Mutating a nanobody against a Streptomyces carrier domain

The target is a carrier domain-containing protein from Streptomyces, possibly one domain of a longer chain: MTTPDPELLAVVRRHLPELTEDTEITEDSPLAELGLDSMRAVDVLFDIEDTFGVSLPDAALRPDTFNSLGGLRAALEQARVSA

The starting binder is a nanobody, numbered sequentially along its chain: QVQLAESGGGLVQAGGSLRLSCAASGRTSSINYMGWFRQAPGKERDFVAGITEYSGKIYYADSVKGRFTITRDNYKNTLYLQMDSLKPEDTAVYYCKGIEPISGYFEFGAVWGQGTLVTVSS

The two are predicted to dock like this:
């Protein structure tokens, strides 16, 4: 069982109001099925920037970024390399 | 299409204040986010402050917390950045950014203003 980064998971959970603490979220969980929509996606991006102290590039504004926690993590790691 | 126009930059002494404005025009109802970024000479563009449309949450970079205040006038479609206790390190071109949806699937476009120069002298 894959265990996601706890800080990133916390960001995602606070923007998905239908989830409970018992809902499992893995790297591959489809975030749209968990309640992520276009408006919440923008909030998640900025919460990531605030939480991790990075500036995400405009290239991260793609559907691949929001498919899963893995997509968000990849965008975060790309921002760290570009910084 | 949405257009962004910054104003309010200029030269100010350290410890002083400036207020930047970003007027949004065009199809402004589609904007999900507005924020301020800055680029100092020889540096990458860095986040300063932002506000999201959905939650209305306000975000500040650590370097400006307690000194800068972002506000938005929804009637005028204008984003403001009140900059107090300015330091020479705040010298940069300040950019306004908007994010809008492009298509039905998590695809967004960034819209940037032309930038306004803020110079803080010691």
């Amino acid at each position: 069982m894959t265990t996601p980064d706890p800080e990133l998971l916390a960001v995602v959970r606070r923007h998905l109001p239908e989830l409970t603490e018992d809902t499992e979220i893995t790297e591959d969980s489809p975030l749209a099925e968990l309640g992520l929509d276009s408006m919440r996606a923008v909030d998640v991006l900025f919460d990531i920037e605030d939480t991790f102290g990075v500036s995400l590039p405009d290239a991260a504004l793609r559907p691949d970024t929001f498919n899963s926690l893995g997509g968000l993590r990849a965008a975060l790691e790309q921002a760290r390399v570009s910084a | 299409q949405v257009q962004l126009a910054e104003s309010g930059g200029g030269l100010v002494q350290a410890g002083g204040s400036l207020r930047l404005s970003c007027a949004a025009s065009g199809r402004t109802s589609s904007i999900n986010y507005m924020g301020w970024f800055r680029q100092a000479p020889g540096k990458e563009r860095d986040f300063v402050a932002g506000i999201t449309e959905y939650s209305g949450k306000i975000y500040y970079a650590d370097s400006v917390k307690g000194r800068f205040t972002i506000t938005r006038d929804n009637y005028k479609n204008t984003l403001y950045l009140q900059m107090d206790s300015l330091k020479p390190e705040d010298t940069a071109v300040y950019y306004c950014k908007g994010i809008e949806p492009i298509s039905g699937y998590f695809e967004f476009g960034a819209v940037w203003g032309q930038g306004t120069l803020v110079t803080v002298s010691s």

Every structure and every effect on binding described here comes from computation, not from experiment.

Round 1 tests F106R in the binder's CDR3. The starting design serves as the reference, and since it cannot be placed reliably on the target, F106 has no known partners. With F106R, the binder is predicted to bind less tightly. Its placement stays uncertain, but the loss suggests that a flexible, charged side chain is a poor substitute for this aromatic ring.

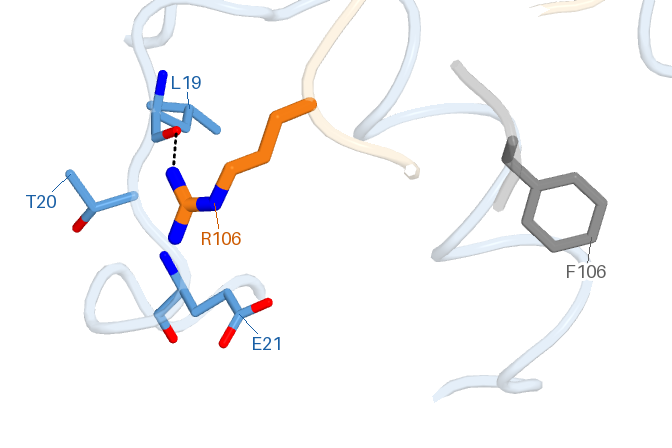
F106R near target L19, T20 and E21, with the old binder laid onto the new pose, the old side chain gray, the new one orange and target residues blue. Each close-up shows one of several predicted models, with close polar atoms joined by dashes; some don't hold up in repeat predictions, and the text doesn't count them.

Round 2 combines Y59F in CDR2 with I99V in CDR3, neither position having defined contacts. Versus the reference, the variant is probably an equally good binder in the model, and it is not kept. No reliable pose emerges. Removing a hydroxyl and a methyl group leaves both side chains similar in character, which may explain the tolerance.

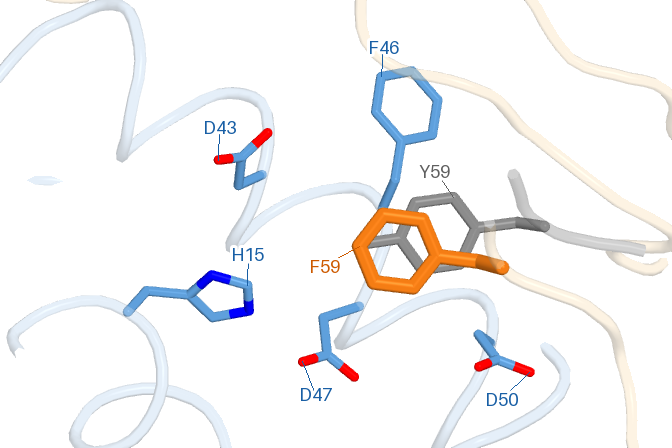
Y59F with target H15, D43, F46, D47 and D50.

Round 3 makes S55I/K97P, in CDR2 and at the base of CDR3, where the old partners are likewise unknown. If these mutations were made, binding would be expected to suffer. There are no dependable contacts to explain why. Isoleucine removes a hydroxyl, while proline removes a charge and constrains the backbone, and either could be responsible.

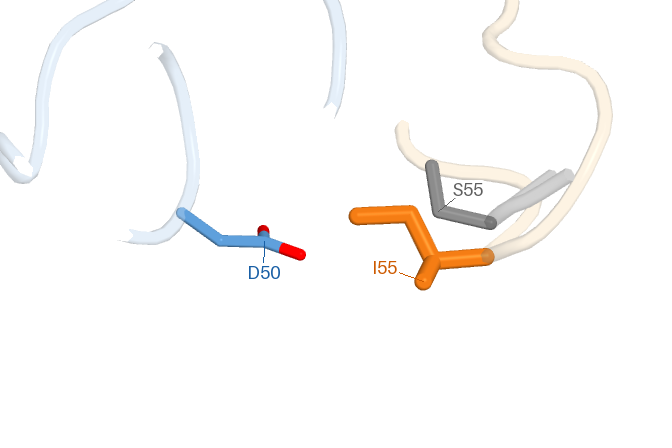
S55I near target D50, with the old binder laid onto the new pose.

Round 4 changes two unplaced aromatic residues, in CDR2 and CDR3, with Y54F/F106H. The binder is predicted to bind just as tightly, and the reference stays. The pose remains unsettled. Histidine, unlike the arginine tried earlier, keeps a flat ring at position 106, so shape may matter there.

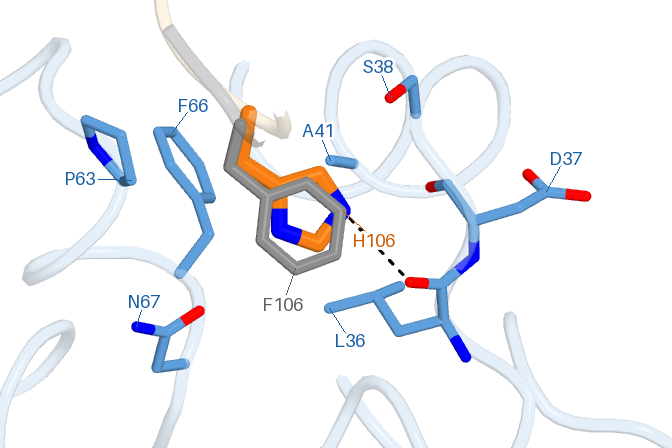
F106H with target L36, D37, S38, A41, P63, F66 and N67.

Round 5 is Y54V/F108L, again in CDR2 and CDR3 and again without known contacts. Versus the reference, this variant is the weaker binder by prediction. It has no trustworthy pose either. Both mutations trade a ring for a smaller aliphatic group, so lost packing surface is a plausible cause, at one site or both.

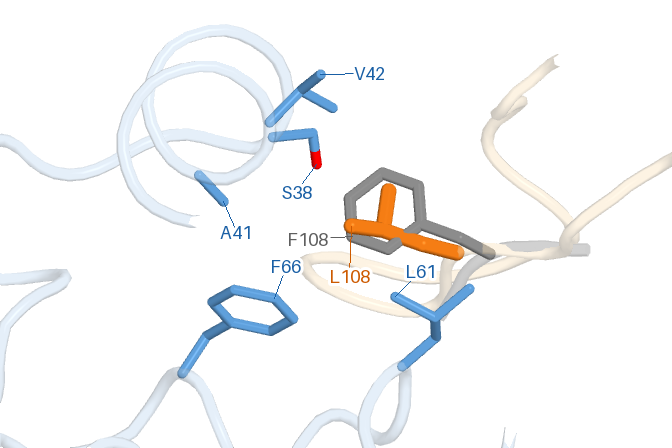
F108L with target S38, A41, V42, L61 and F66.

Round 6 pairs N32G in CDR1 with E107D in CDR3, two polar positions whose partners are undefined. Were they made, modelled binding would probably be untouched, and they are set aside. With the placement still unclear, two neutral mutations cannot be told apart from two that cancel.

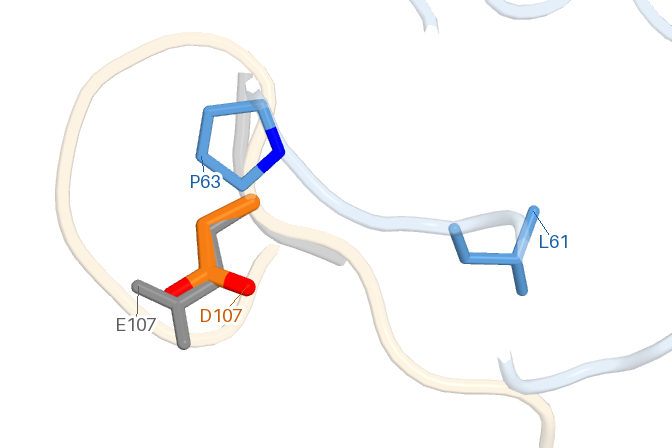
E107D with target L61 and P63.

Round 7 introduces T52Y/K97Y, in CDR2 and CDR3, where neither old residue can be assigned a contact. With these tyrosines, the binder is predicted to hold the target less tightly. No credible pose accounts for the loss. Both variants lacking K97 have now fared badly, although each carries a second mutation.

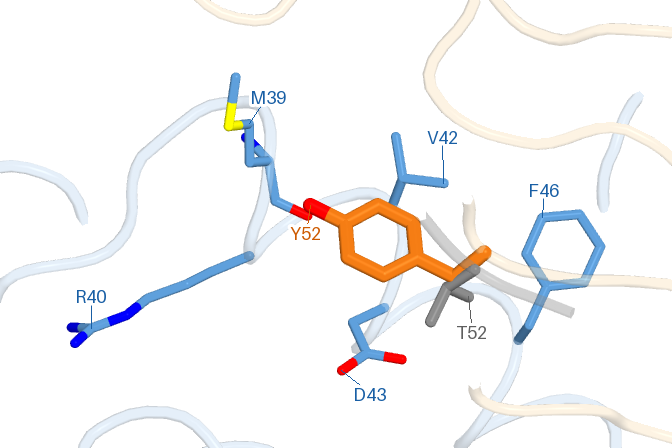
T52Y with target M39, R40, V42, D43 and F46.

Round 8 tests S55E/A110K, replacing small residues of unknown role in CDR2 and CDR3 with charged ones. Versus the reference, the variant is computed to be an equally good binder, and it is not retained. The pose is still doubtful, so there is no evidence that either charge finds a partner.

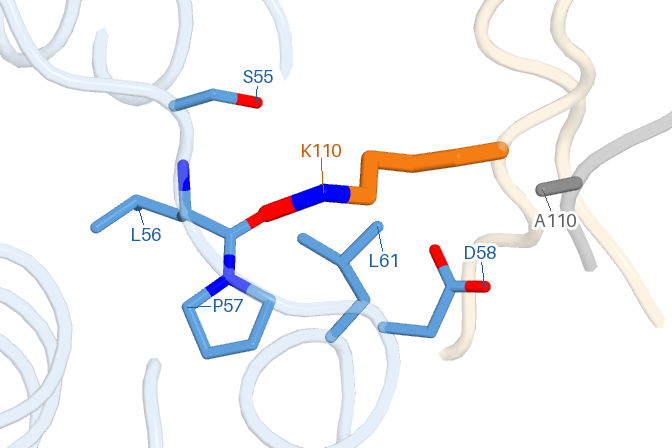
A110K with target S55, L56, P57, D58 and L61.

Round 9 returns to two unplaced positions in CDR2 and CDR3 with Y54N/I99T. If they were made, predicted binding would be compromised. No contacts can be trusted here. Since the variants with F54 and V99 held level, the cost may lie in exchanging hydrophobic surface for small polar groups.

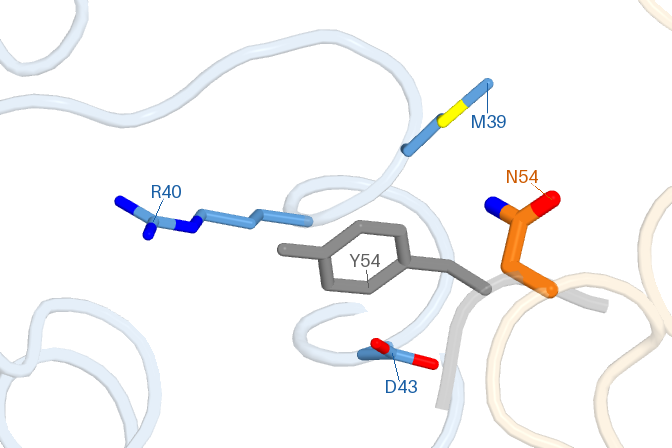
Y54N with target M39, R40 and D43.

Round 10 enlarges two CDR2 neighbours, still without known partners, through Y54W/S55Y. The binder is expected to bind about as tightly as before, and the reference is unchanged. Neither new ring makes lasting contact with the target, which may be why the extra bulk brings nothing.

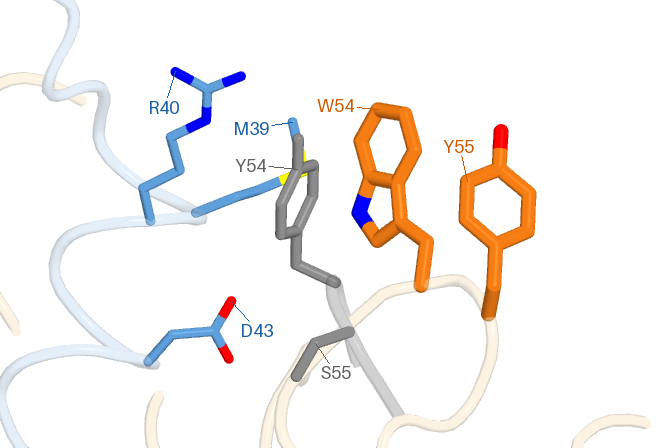
Y54W and S55Y with target M39, R40 and D43.

Round 11 makes S55N alone, at a CDR2 serine with no established contact. Versus the reference, the variant is predicted to be an equally good binder and is not adopted. The complex remains poorly defined, so this says little about what the position would need in a settled interface.

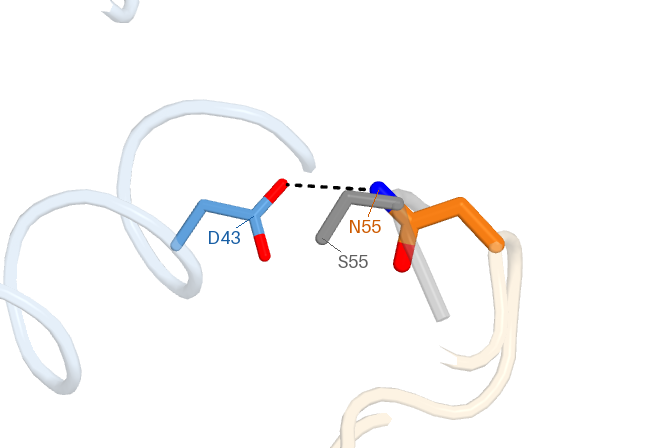
S55N with target D43.

Round 12 replaces two unplaced tyrosines, in CDR1 and CDR2, with Y33M/Y54R. If these mutations were made, binding would be expected to weaken. Again the pose offers no explanation. So far, variants that keep a ring at position 54 hold level and those that lose it decline, though always alongside another mutation.

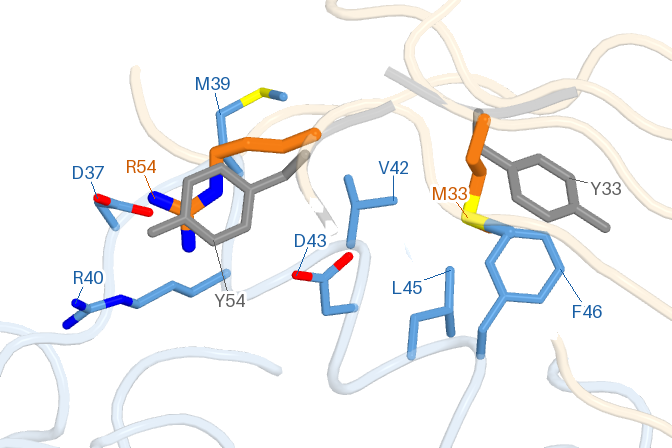
Y54R and Y33M with target D37, M39, R40, V42, D43, L45 and F46.

Round 13 tests Y33F/Y105L, at CDR1 and CDR3 tyrosines that also lack defined contacts. With this pair, the binder is predicted to bind far more tightly, and it becomes the reference. An interface can now be read. The binder's F33 packs against target F46, while its L105 only grazes target A32, D37, S38 and P63. Losing the hydroxyl at 33 may ease packing between the two rings, and the smaller leucine may let CDR3 settle closer. The mutations arrive together, so neither can claim the gain.

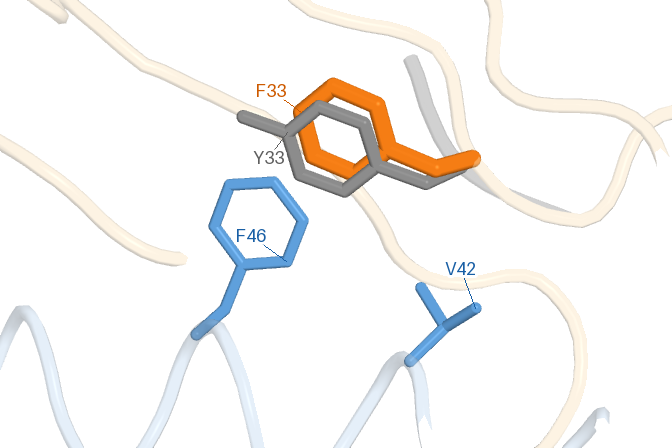
Y33F with target V42 and F46.

Round 14 applies Y54R/L105V to the new reference. The binder's Y54 lies against target M39, R40 and D43 and hydrogen-bonds to R40, while L105 makes the light contacts just described. Versus the reference, the variant is predicted to be the weaker binder and is dropped. R54 still meets M39 and R40 and forms a salt bridge with D43, but its positive charge sits close to that of R40. The hydrogen bond to R40 disappears, as does one from the backbone of binder S55 to D43. V105 brushes only target S38 and P63. Repulsion may offset the salt bridge, although the lost ring, which would fit the earlier rounds, or the shorter valine could also contribute.

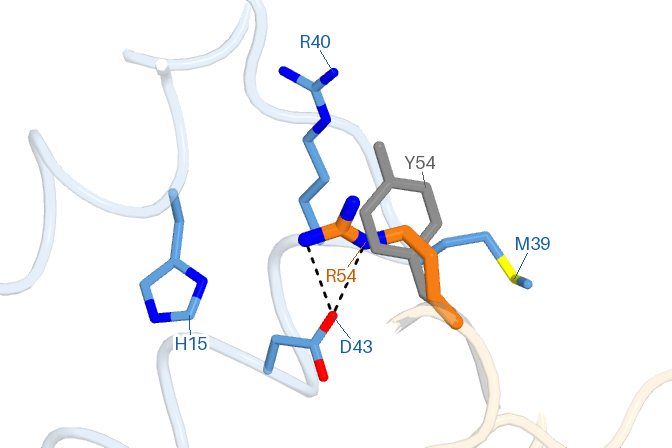
Y54R with target H15, M39, R40 and D43.

Round 15 makes N32T/T52A. In CDR1, N32 rests on target V42, and in CDR2, T52 hydrogen-bonds to target D43 and packs against D43 and F46. If these mutations were made, modelled binding would probably be compromised, so the reference stands. T32 reaches target M39 as well as V42, and the binder's F33 gains contact with V42. A52 still touches D43 but loses the hydrogen bond and the contact with F46. Those losses plausibly outweigh the added packing. Together with the T52Y variant, this hints that the site suits a small side chain with a hydroxyl.

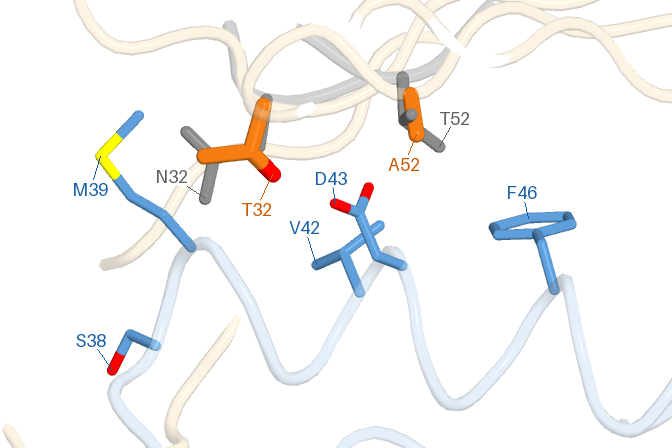
N32T and T52A with target S38, M39, V42, D43 and F46.

Round 16 tests E107D alone in CDR3, where the glutamate lies against target P63. With E107D, the binder is predicted to bind more tightly, and the mutation is carried forward. The aspartate also lies against P63, so the contacts do not explain the gain. A shorter, less flexible side chain may steady the loop while preserving its charge. The same mutation brought no net benefit in round 6, where it accompanied N32G in a binder with no settled pose.

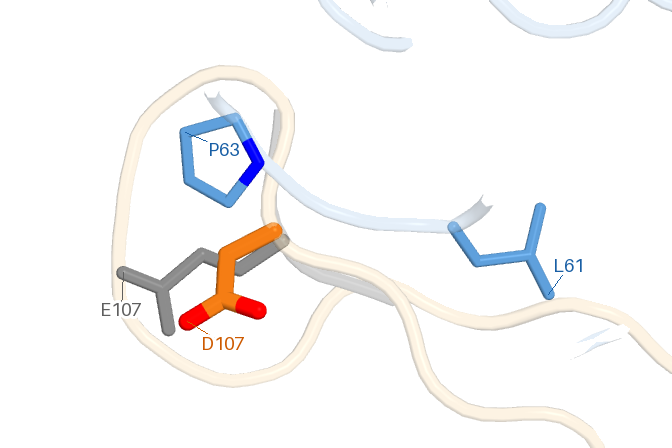
E107D with target L61 and P63.

Round 17 combines S55N/D107I. In CDR2, S55 hydrogen-bonds to target D43 through both backbone and side chain, and in CDR3, D107 rests on target P63. Versus the reference, the variant is by far the weaker binder in the prediction, and it is discarded. N55 loses both hydrogen bonds and scarcely reaches D43. I107 keeps the contact with P63, but the binder's F106 loses target N67, while its framework residue F47 picks up target F46. The broken bonds are a likely cost, and S55N may have been harmless in round 11 because no stable pose depended on them. The isoleucine could share the blame.

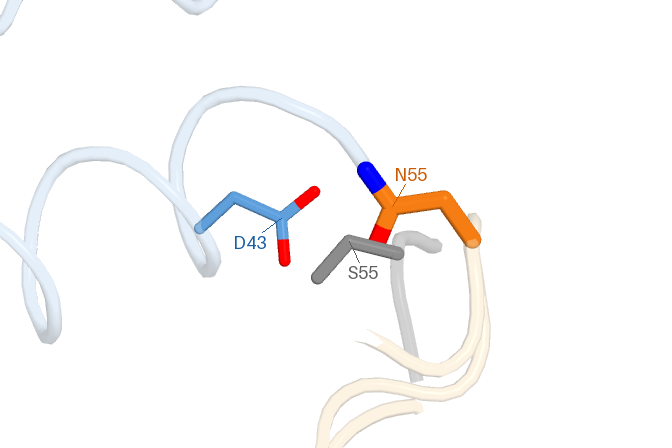
S55N with target D43.

Round 18 makes N32L/E100A. The binder's N32 in CDR1 touches target V42, whereas E100 in CDR3 has no persistent contact. If these mutations were made, predicted binding would be improved, and the variant becomes the reference. L32 packs against both M39 and V42 of the target, A100 still has no regular partner, and the binder's L105 now rests on target D37. Leucine plausibly suits the two hydrophobic residues better than an amide does. T32 reached the same pair in a variant that declined, however, so that contact alone guarantees nothing. Removing a negative charge may also help against this acidic target, and the two effects cannot be separated.

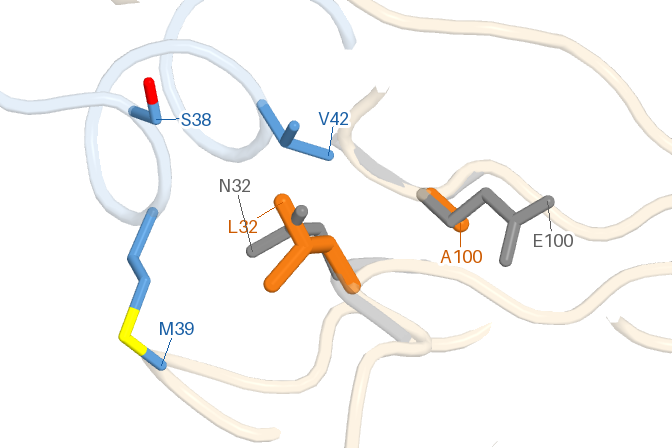
N32L and E100A with target S38, M39 and V42.

The best design overall carries N32L/Y33F/E100A/Y105L/E107D. It is predicted to bind far better than the start, with a confidently modelled interface. Its sequence is: QVQLAESGGGLVQAGGSLRLSCAASGRTSSILFMGWFRQAPGKERDFVAGITEYSGKIYYADSVKGRFTITRDNYKNTLYLQMDSLKPEDTAVYYCKGIAPISGLFDFGAVWGQGTLVTVSS

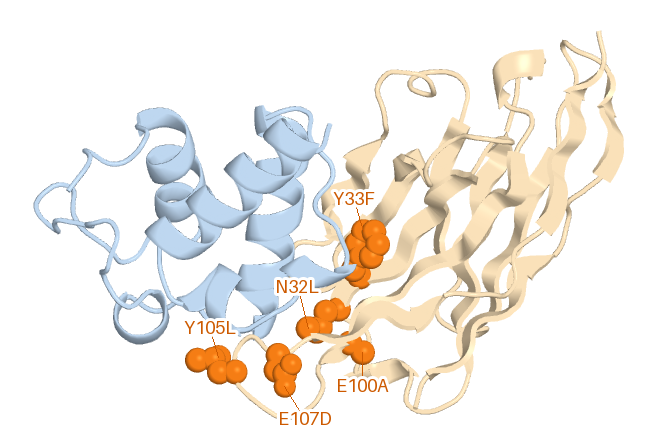
The whole final complex, with the target pale blue, the binder pale orange and side chains that differ from the start as orange spheres.

The predictions favor hydrophobic cover for the target's helical surface around M39, V42 and F46. Binder L32 lies over M39 and V42, while F33, Y59 and I99 gather around F46, with Y59 extending to target D50 and I99 to target L61. Two CDR3 rings cover the adjoining surface. F106 meets target A32, L36, D37, S38, A41, P63, F66 and N67, and its backbone hydrogen-bonds to S38. F108 meets target S38, A41, V42 and F66. Beside them, the favored residues are leucine at 105, against target D37, and aspartate at 107, against target P63.

Two target aspartates supply the polar anchors. D43 is best served by small hydroxyl-bearing residues, the binder's T52 and S55, next to an aromatic residue at 54 that spans target M39, R40 and D43. D58 forms a salt bridge with binder K97, hydrogen-bonds to framework W112 and packs against binder A110.

The predictions discourage arginine at binder position 106, loss of the rings at 54 and 108, and a positive charge beside target R40, even one that gains a salt bridge. They also argue against replacing K97 or disturbing the hydrogen bonds to target D43. Apart from F106R, these cautions rest on paired mutations, so they are firmer for the combinations tested than for any single residue.